Biochemist: The target is a CARDB domain-containing protein from Clostridium: MYVIPQVLPTIFVVNKSDQDLEDIFITIEDYRAKDPKIKKIKCGDTKTISIYNRGYAGTKALYLYHYDKNNVKHQYIIYDQMTAGYCNNIRVLITSVDKTGSLHFSVTLDYDNTRTH

The starting binder is a nanobody, numbered sequentially: EVQLVESGGGLVQPGGSLRLSCAASGFKFSNFIMAWFRQAPGKEREGVSGIITSDGSTYYADSVKGRFTISSDNAKNTVYLQMNSLRPEDTAVYYCARLYSTTYVNLSARDVAYWGKGTLVTVSS

Here is the predicted structure of the unmutated complex.
């Protein structure tokens, strides 16, 4: 028998678009701390980030957001069943950035079907 | 479990009106963008209207602007589409949708996170 340590969820953000991505934020619904930020993800790169998901009851939405060149916020649900203590990996595969600055992506969990945006 | 259940479809004559409803459950309704899409026979799904439930901002495809009105009742977790001055080309299966985006309305089917079952609207004399 072995003890599995408690871990935070790791979000893998995979950039398969044709652009470098800058200032990608992660947050949870009603988050009370500074939102984690990935400063830059070059074309073809993957970056990882974690978020503190403790101290609440029930489920909350997990968001990814960024601002376009006109400073308009583009925010997305990437997982909407986040319980306190959830620790499975979440993989966000960004496939394109359209002319409006919107991201197109799919999300994969370790054991769940891929969801496509 | 996210569920979107549409109702209110039916047969109506040109120039008539229908009101569609979409009952939503399994998520915090006021945090999302809700939308209506439609699919006519032999065509791709197209965006009709969207609403940012947190502030009530509304968006419409050009083909329905002035004729259709989207609204929401956040207390009932319900979004509505009031369709007036209906035309035969409005005949389609209408789908309620929840978008991936929570702040920017893009009425493209690839931006939809969850689809409803659909409700048929037929506009014919």

Where does it sit?

Structural biologist: Its CDR3 runs along the target's K73–I77 strand and reaches the strand carrying H104 and F105, while CDR1 lies by target E29 and I77. Binder K28 forms salt bridges with target E29 and D30, and binder R98 with target D80. All structures and binding effects here are predictions, not experimental findings.

Biochemist: The first round is G26->N/N31->V, in CDR1. G26 has no steady contact, and N31 hydrogen-bonds to target E29. Is the association predicted to weaken or strengthen?

Structural biologist: It weakens, and the model cannot place the binder reliably. Valine cannot keep that hydrogen bond, but either substitution could be responsible.

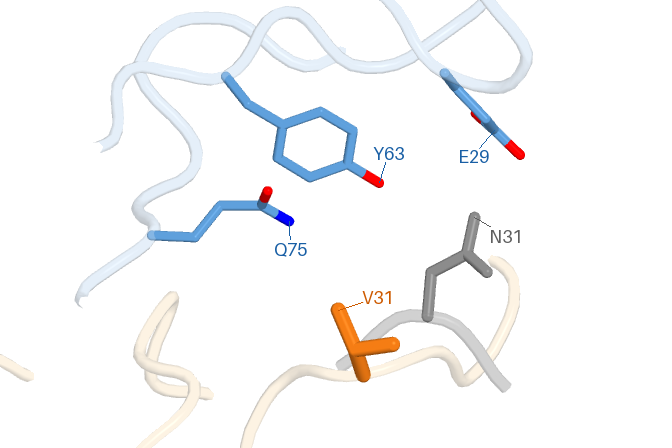
N31->V overlaid on the earlier pose near target E29, Y63 and Q75, with the old side chain gray, the new one orange and target residues blue. The close-ups each come from a single predicted structure, whose polar contacts are dashed; some don't hold up in repeat predictions, and the text doesn't count them.

Biochemist: In CDR3, R110 hydrogen-bonds to target S96 and H104 and rests against that histidine. Does R110->L make a better predicted binder?

Structural biologist: No, it's about the same. Leucine loses the hydrogen bonds but still lies against target H104, suggesting that nonpolar contact is enough here.

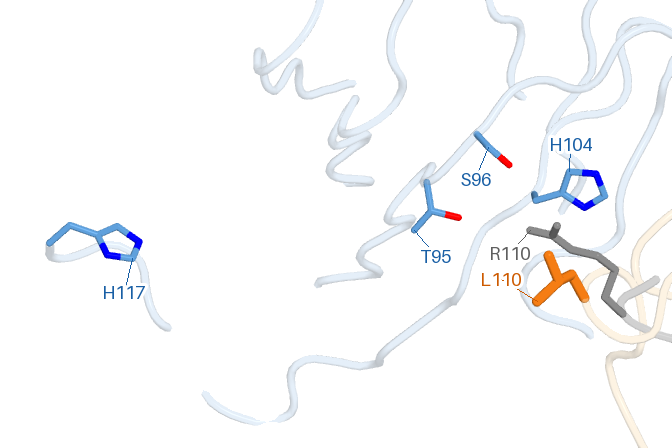
R110->L beside target T95, S96, H104 and H117.

Biochemist: Binder T102 pairs backbones with target Q75, hydrogen-bonds to its side chain and touches Y63 and I77. Binder T103 hydrogen-bonds to the backbone of target K73 and Q75. What consequence does T102->P/T103->S have?

Structural biologist: Predicted binding becomes much weaker, with no dependable pose. Proline lacks the backbone NH used in strand pairing, a plausible cause, though the serine may contribute.

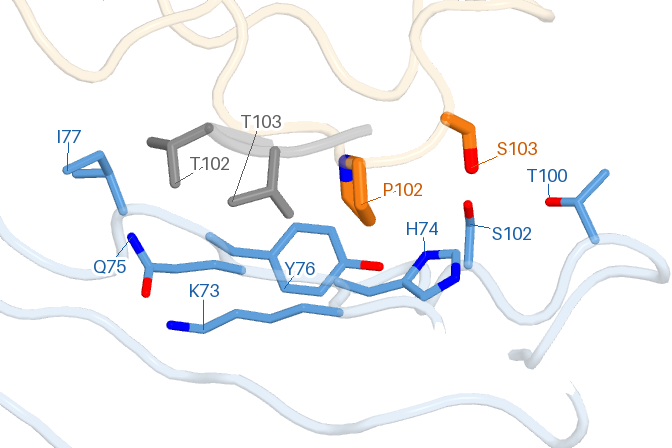
T102->P/T103->S overlaid on the earlier pose along target K73–I77.

Biochemist: Binder Y104 sits against target V72, H74 and T100. True or false: Y104->R would cost some predicted binding.

Structural biologist: False; binding is roughly retained. Arginine keeps contact with target H74, although binder S101 loses its hydrogen bond to the target's Q75 backbone. A long side chain can apparently stand in for the ring. The starting design remains the best so far.

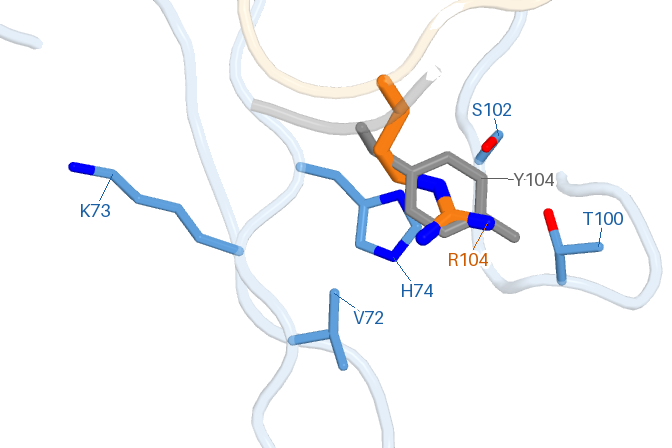
Y104->R near target V72, H74 and T100.

Biochemist: Does N31->L, replacing the hydrogen-bond partner of target E29, weaken or strengthen the modelled association?

Structural biologist: It strengthens it, giving the best design so far. Leucine nestles against target E29 and I77. Covering that nonpolar isoleucine is probably worth more than an exposed hydrogen bond, for which water competes.

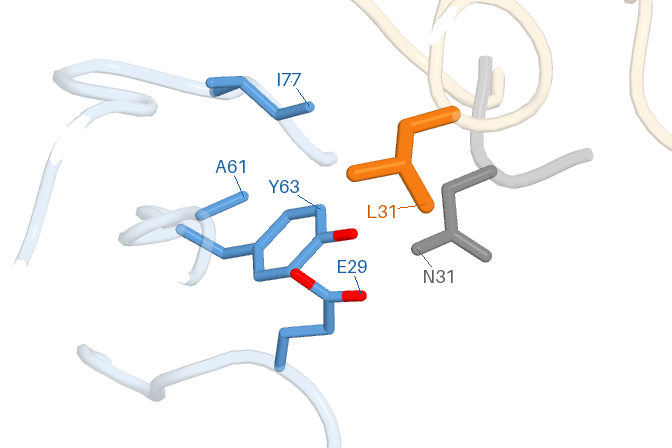
N31->L among target E29, A61, Y63 and I77.

Biochemist: Binder Y100 pairs backbones with target I77 and leans on F105, while binder S101 touches target Y76. Does Y100->E/S101->M improve predicted binding?

Structural biologist: No, it's far worse, and the placement becomes uncertain. Glutamate puts a charge where a ring met nonpolar surface, which is probably costly, but methionine's bulk could matter too.

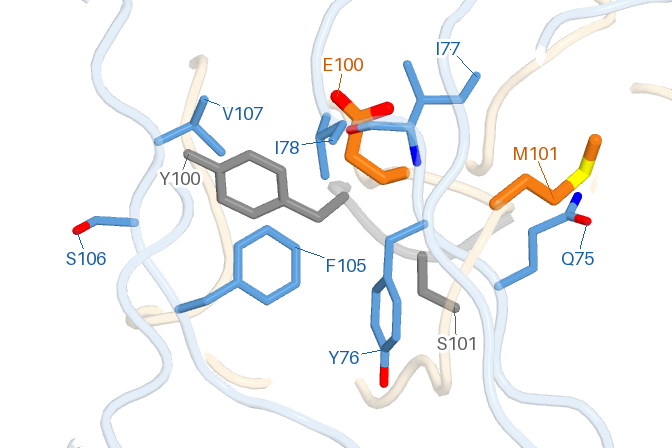
Y100->E/S101->M overlaid on the earlier pose near target Y76, I77 and F105.

Biochemist: Binder Y104 now contacts target H74 and T100, and binder Y114 only grazes target H117. What follows from Y104->P/Y114->F?

Structural biologist: Computed binding becomes much weaker, and no reliable pose emerges. Proline may distort CDR3 beside the paired strand, though I cannot separate that from losing the Y114 hydroxyl.

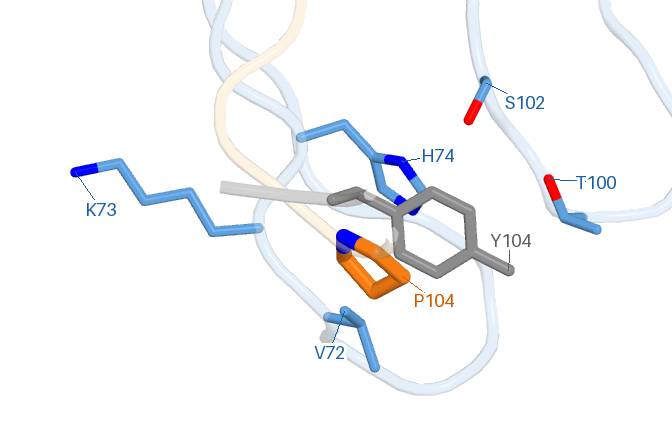
Y104->P near target V72, H74 and T100.

Biochemist: Binder T102 hydrogen-bonds to both the backbone and side chain of target Q75, and touches I77. True or false: T102->I would cost predicted binding.

Structural biologist: True, binding is lost, though not drastically. Isoleucine keeps the backbone pairing and contacts target Y63, Q75 and I77, but has no hydroxyl. The added nonpolar contact apparently fails to repay threonine's side-chain hydrogen bonding.

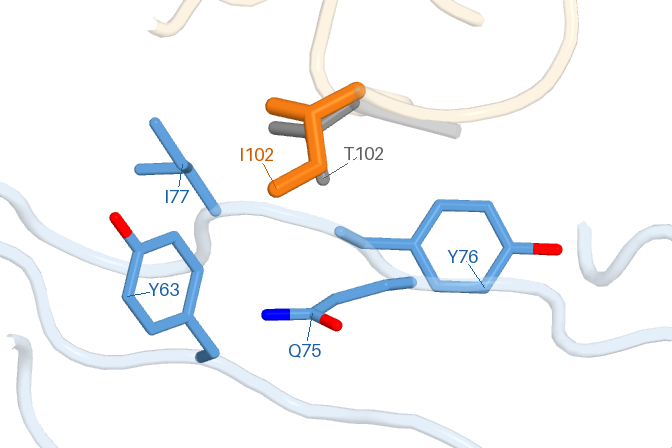
T102->I beside target Y63, Q75, Y76 and I77.

Biochemist: With L31 in place, binder R110 hydrogen-bonds to target S96 and lies against H104. Does R110->L weaken or strengthen the predicted association here?

Structural biologist: It strengthens it, so the best design so far carries N31->L/R110->L. Leucine again rests on target H104. The contacts don't explain why a previously neutral substitution helps now; the effect seems to depend on the rest of the binder.

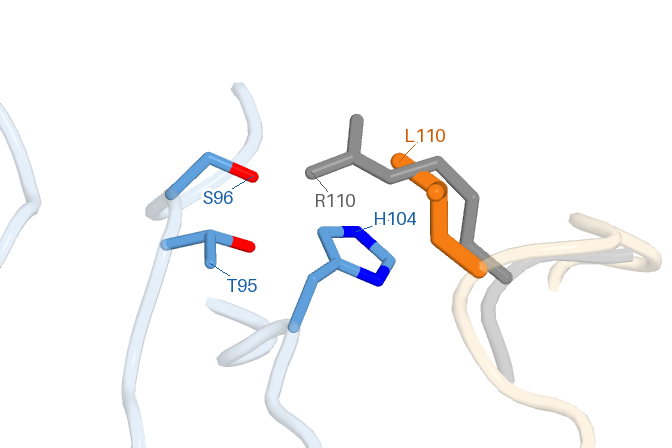
R110->L beside target T95, S96 and H104.

Biochemist: The backbone of binder G26 now hydrogen-bonds to target Q81. Does G26->N alone make a better predicted binder?

Structural biologist: No, a worse one. Asparagine only brushes target Q81, and the hydrogen bond is gone. Perhaps the loop, as it sits in this design, needs glycine's flexibility to make that bond.

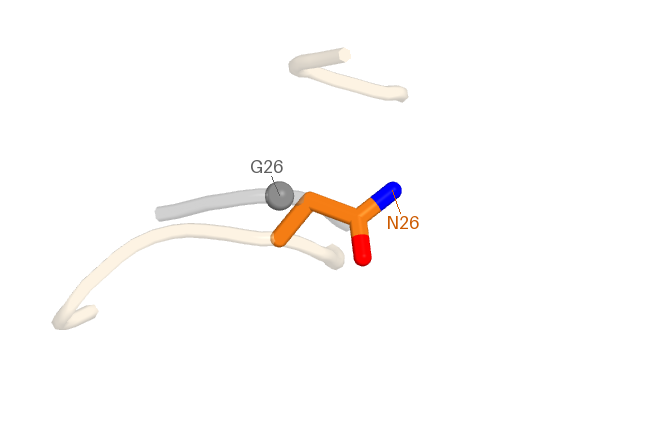
G26->N, with no target residue close enough to be drawn.

Biochemist: What about G26->A/L110->T, changing the binder residues that meet target Q81 and H104, respectively?

Structural biologist: Predicted binding becomes much weaker, with no trustworthy pose. Alanine may restrict CDR1, and the shorter, more polar threonine may cover target H104 poorly. Either could account for it.

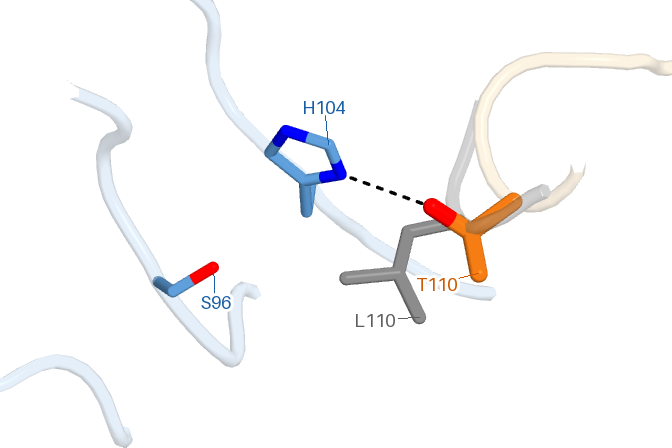
L110->T near target S96 and H104.

Biochemist: Binder G26 has its backbone bond to target Q81, and D111, in CDR3, only skims target Y76, L103 and H104. True or false: G26->N/D111->G would cost predicted binding.

Structural biologist: False; it gains binding and becomes the best design so far. N26 keeps the bond to target Q81, G111 has no steady contact, and binder N106 gains a hydrogen bond to target H104. Since G26->N alone hurt the same parent, D111->G makes the difference, at least alongside N26. Removing the charge or freeing the backbone may let CDR3 settle better.

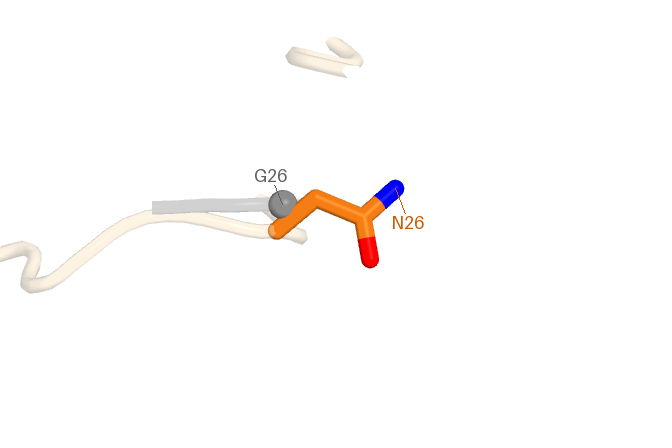
G26->N, shown without target residues because none is near enough.

Biochemist: Binder L31 rests on target I77. Does L31->F weaken or strengthen the modelled association?

Structural biologist: It weakens it greatly, leaving no convincing pose. The rigid ring may be too large for a spot that accommodates leucine, so being nonpolar seems insufficient.

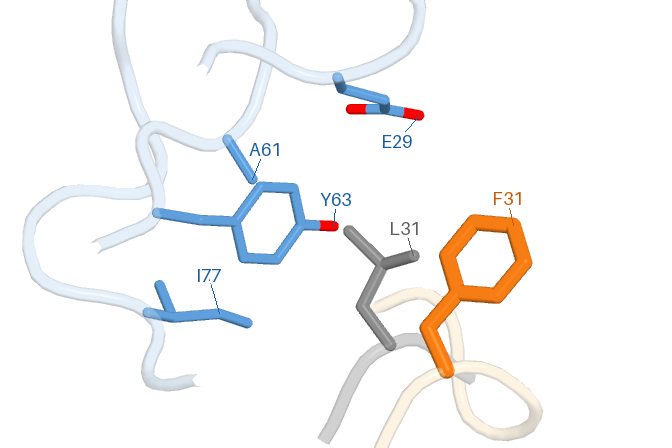
L31->F among target E29, A61, Y63 and I77.

Biochemist: Binder T103 hydrogen-bonds to the target's Q75 backbone, and binder Y104 touches target T100. Does T103->P/Y104->I make a better predicted binder?

Structural biologist: No, a far worse one, which the model cannot dock with confidence. Proline removes both the hydroxyl and the backbone NH, so it probably disrupts contact with the strand, although isoleucine may share the blame.

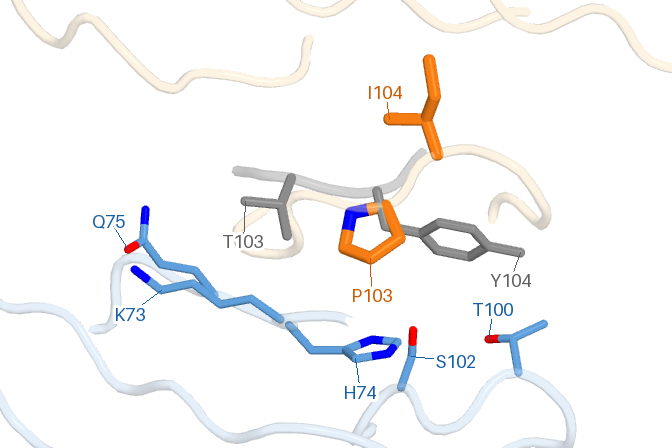
T103->P/Y104->I overlaid on the earlier pose near target K73, H74, Q75 and T100.

Biochemist: Binder Y100 now lies against target Y76, F105, S106 and V107, and hydrogen-bonds to the backbone of I77 and V107. What consequence does Y100->V have?

Structural biologist: Predicted binding becomes much weaker. Valine touches only target Y76 and F105, and those hydrogen bonds disappear. Binder F32 also loses contact with target D80, and binder N106 its bond to target H104, while binder Y104 gains contact with target V72 and H74. Tyrosine's reach probably anchors the loop across both strands.

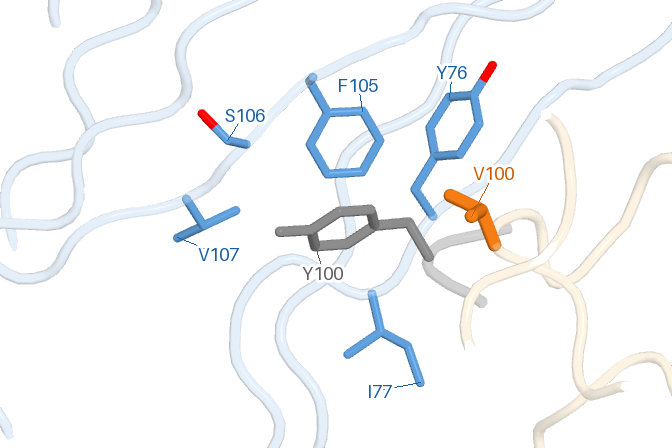
Y100->V beside target Y76, I77, F105, S106 and V107.

Biochemist: Which design is best overall?

Structural biologist: The one carrying G26->N/N31->L/R110->L/D111->G. It has a confidently modelled interface and is predicted to bind far better than the start.

Its sequence is: EVQLVESGGGLVQPGGSLRLSCAASNFKFSLFIMAWFRQAPGKEREGVSGIITSDGSTYYADSVKGRFTISSDNAKNTVYLQMNSLRPEDTAVYYCARLYSTTYVNLSALGVAYWGKGTLVTVSS

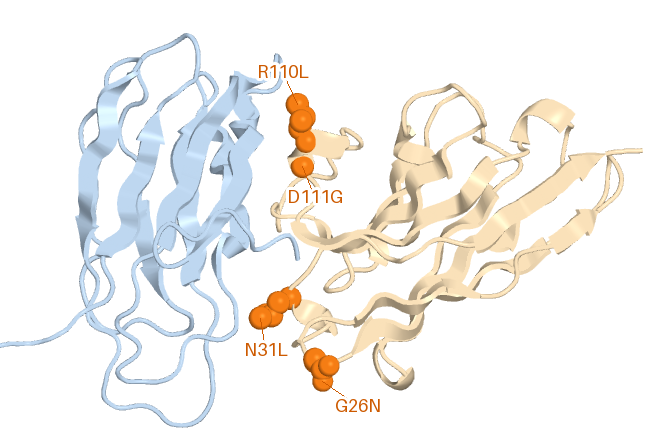
The final complex, with the target pale blue, the binder pale orange and the side chains that differ from the start as orange spheres.

Biochemist: So what does this target want from a binder?

Structural biologist: The predictions favor a CDR3 that pairs with the target's Q75–I77 backbone. On the binder, that means tyrosine at 100, reaching target F105–V107, and threonine at 102, hydrogen-bonding to target Q75. They also favor leucine at binder 31 against target I77 and, with that in place, leucine at 110 against target H104. Glycine at binder 111 helps alongside N26, while binder 104 tolerates arginine as well as tyrosine.

The best design also keeps salt bridges from binder K28 and R98 to target E29 and D80, and hydrogen-bonds binder N106 to target D98 and H104, though no round changes those residues.

The predictions argue against shrinking binder Y100, making binder 102 nonpolar, putting phenylalanine at binder 31 or introducing G26->N on its own. Proline at binder 102–104 also looks best avoided, although each instance comes with a second substitution.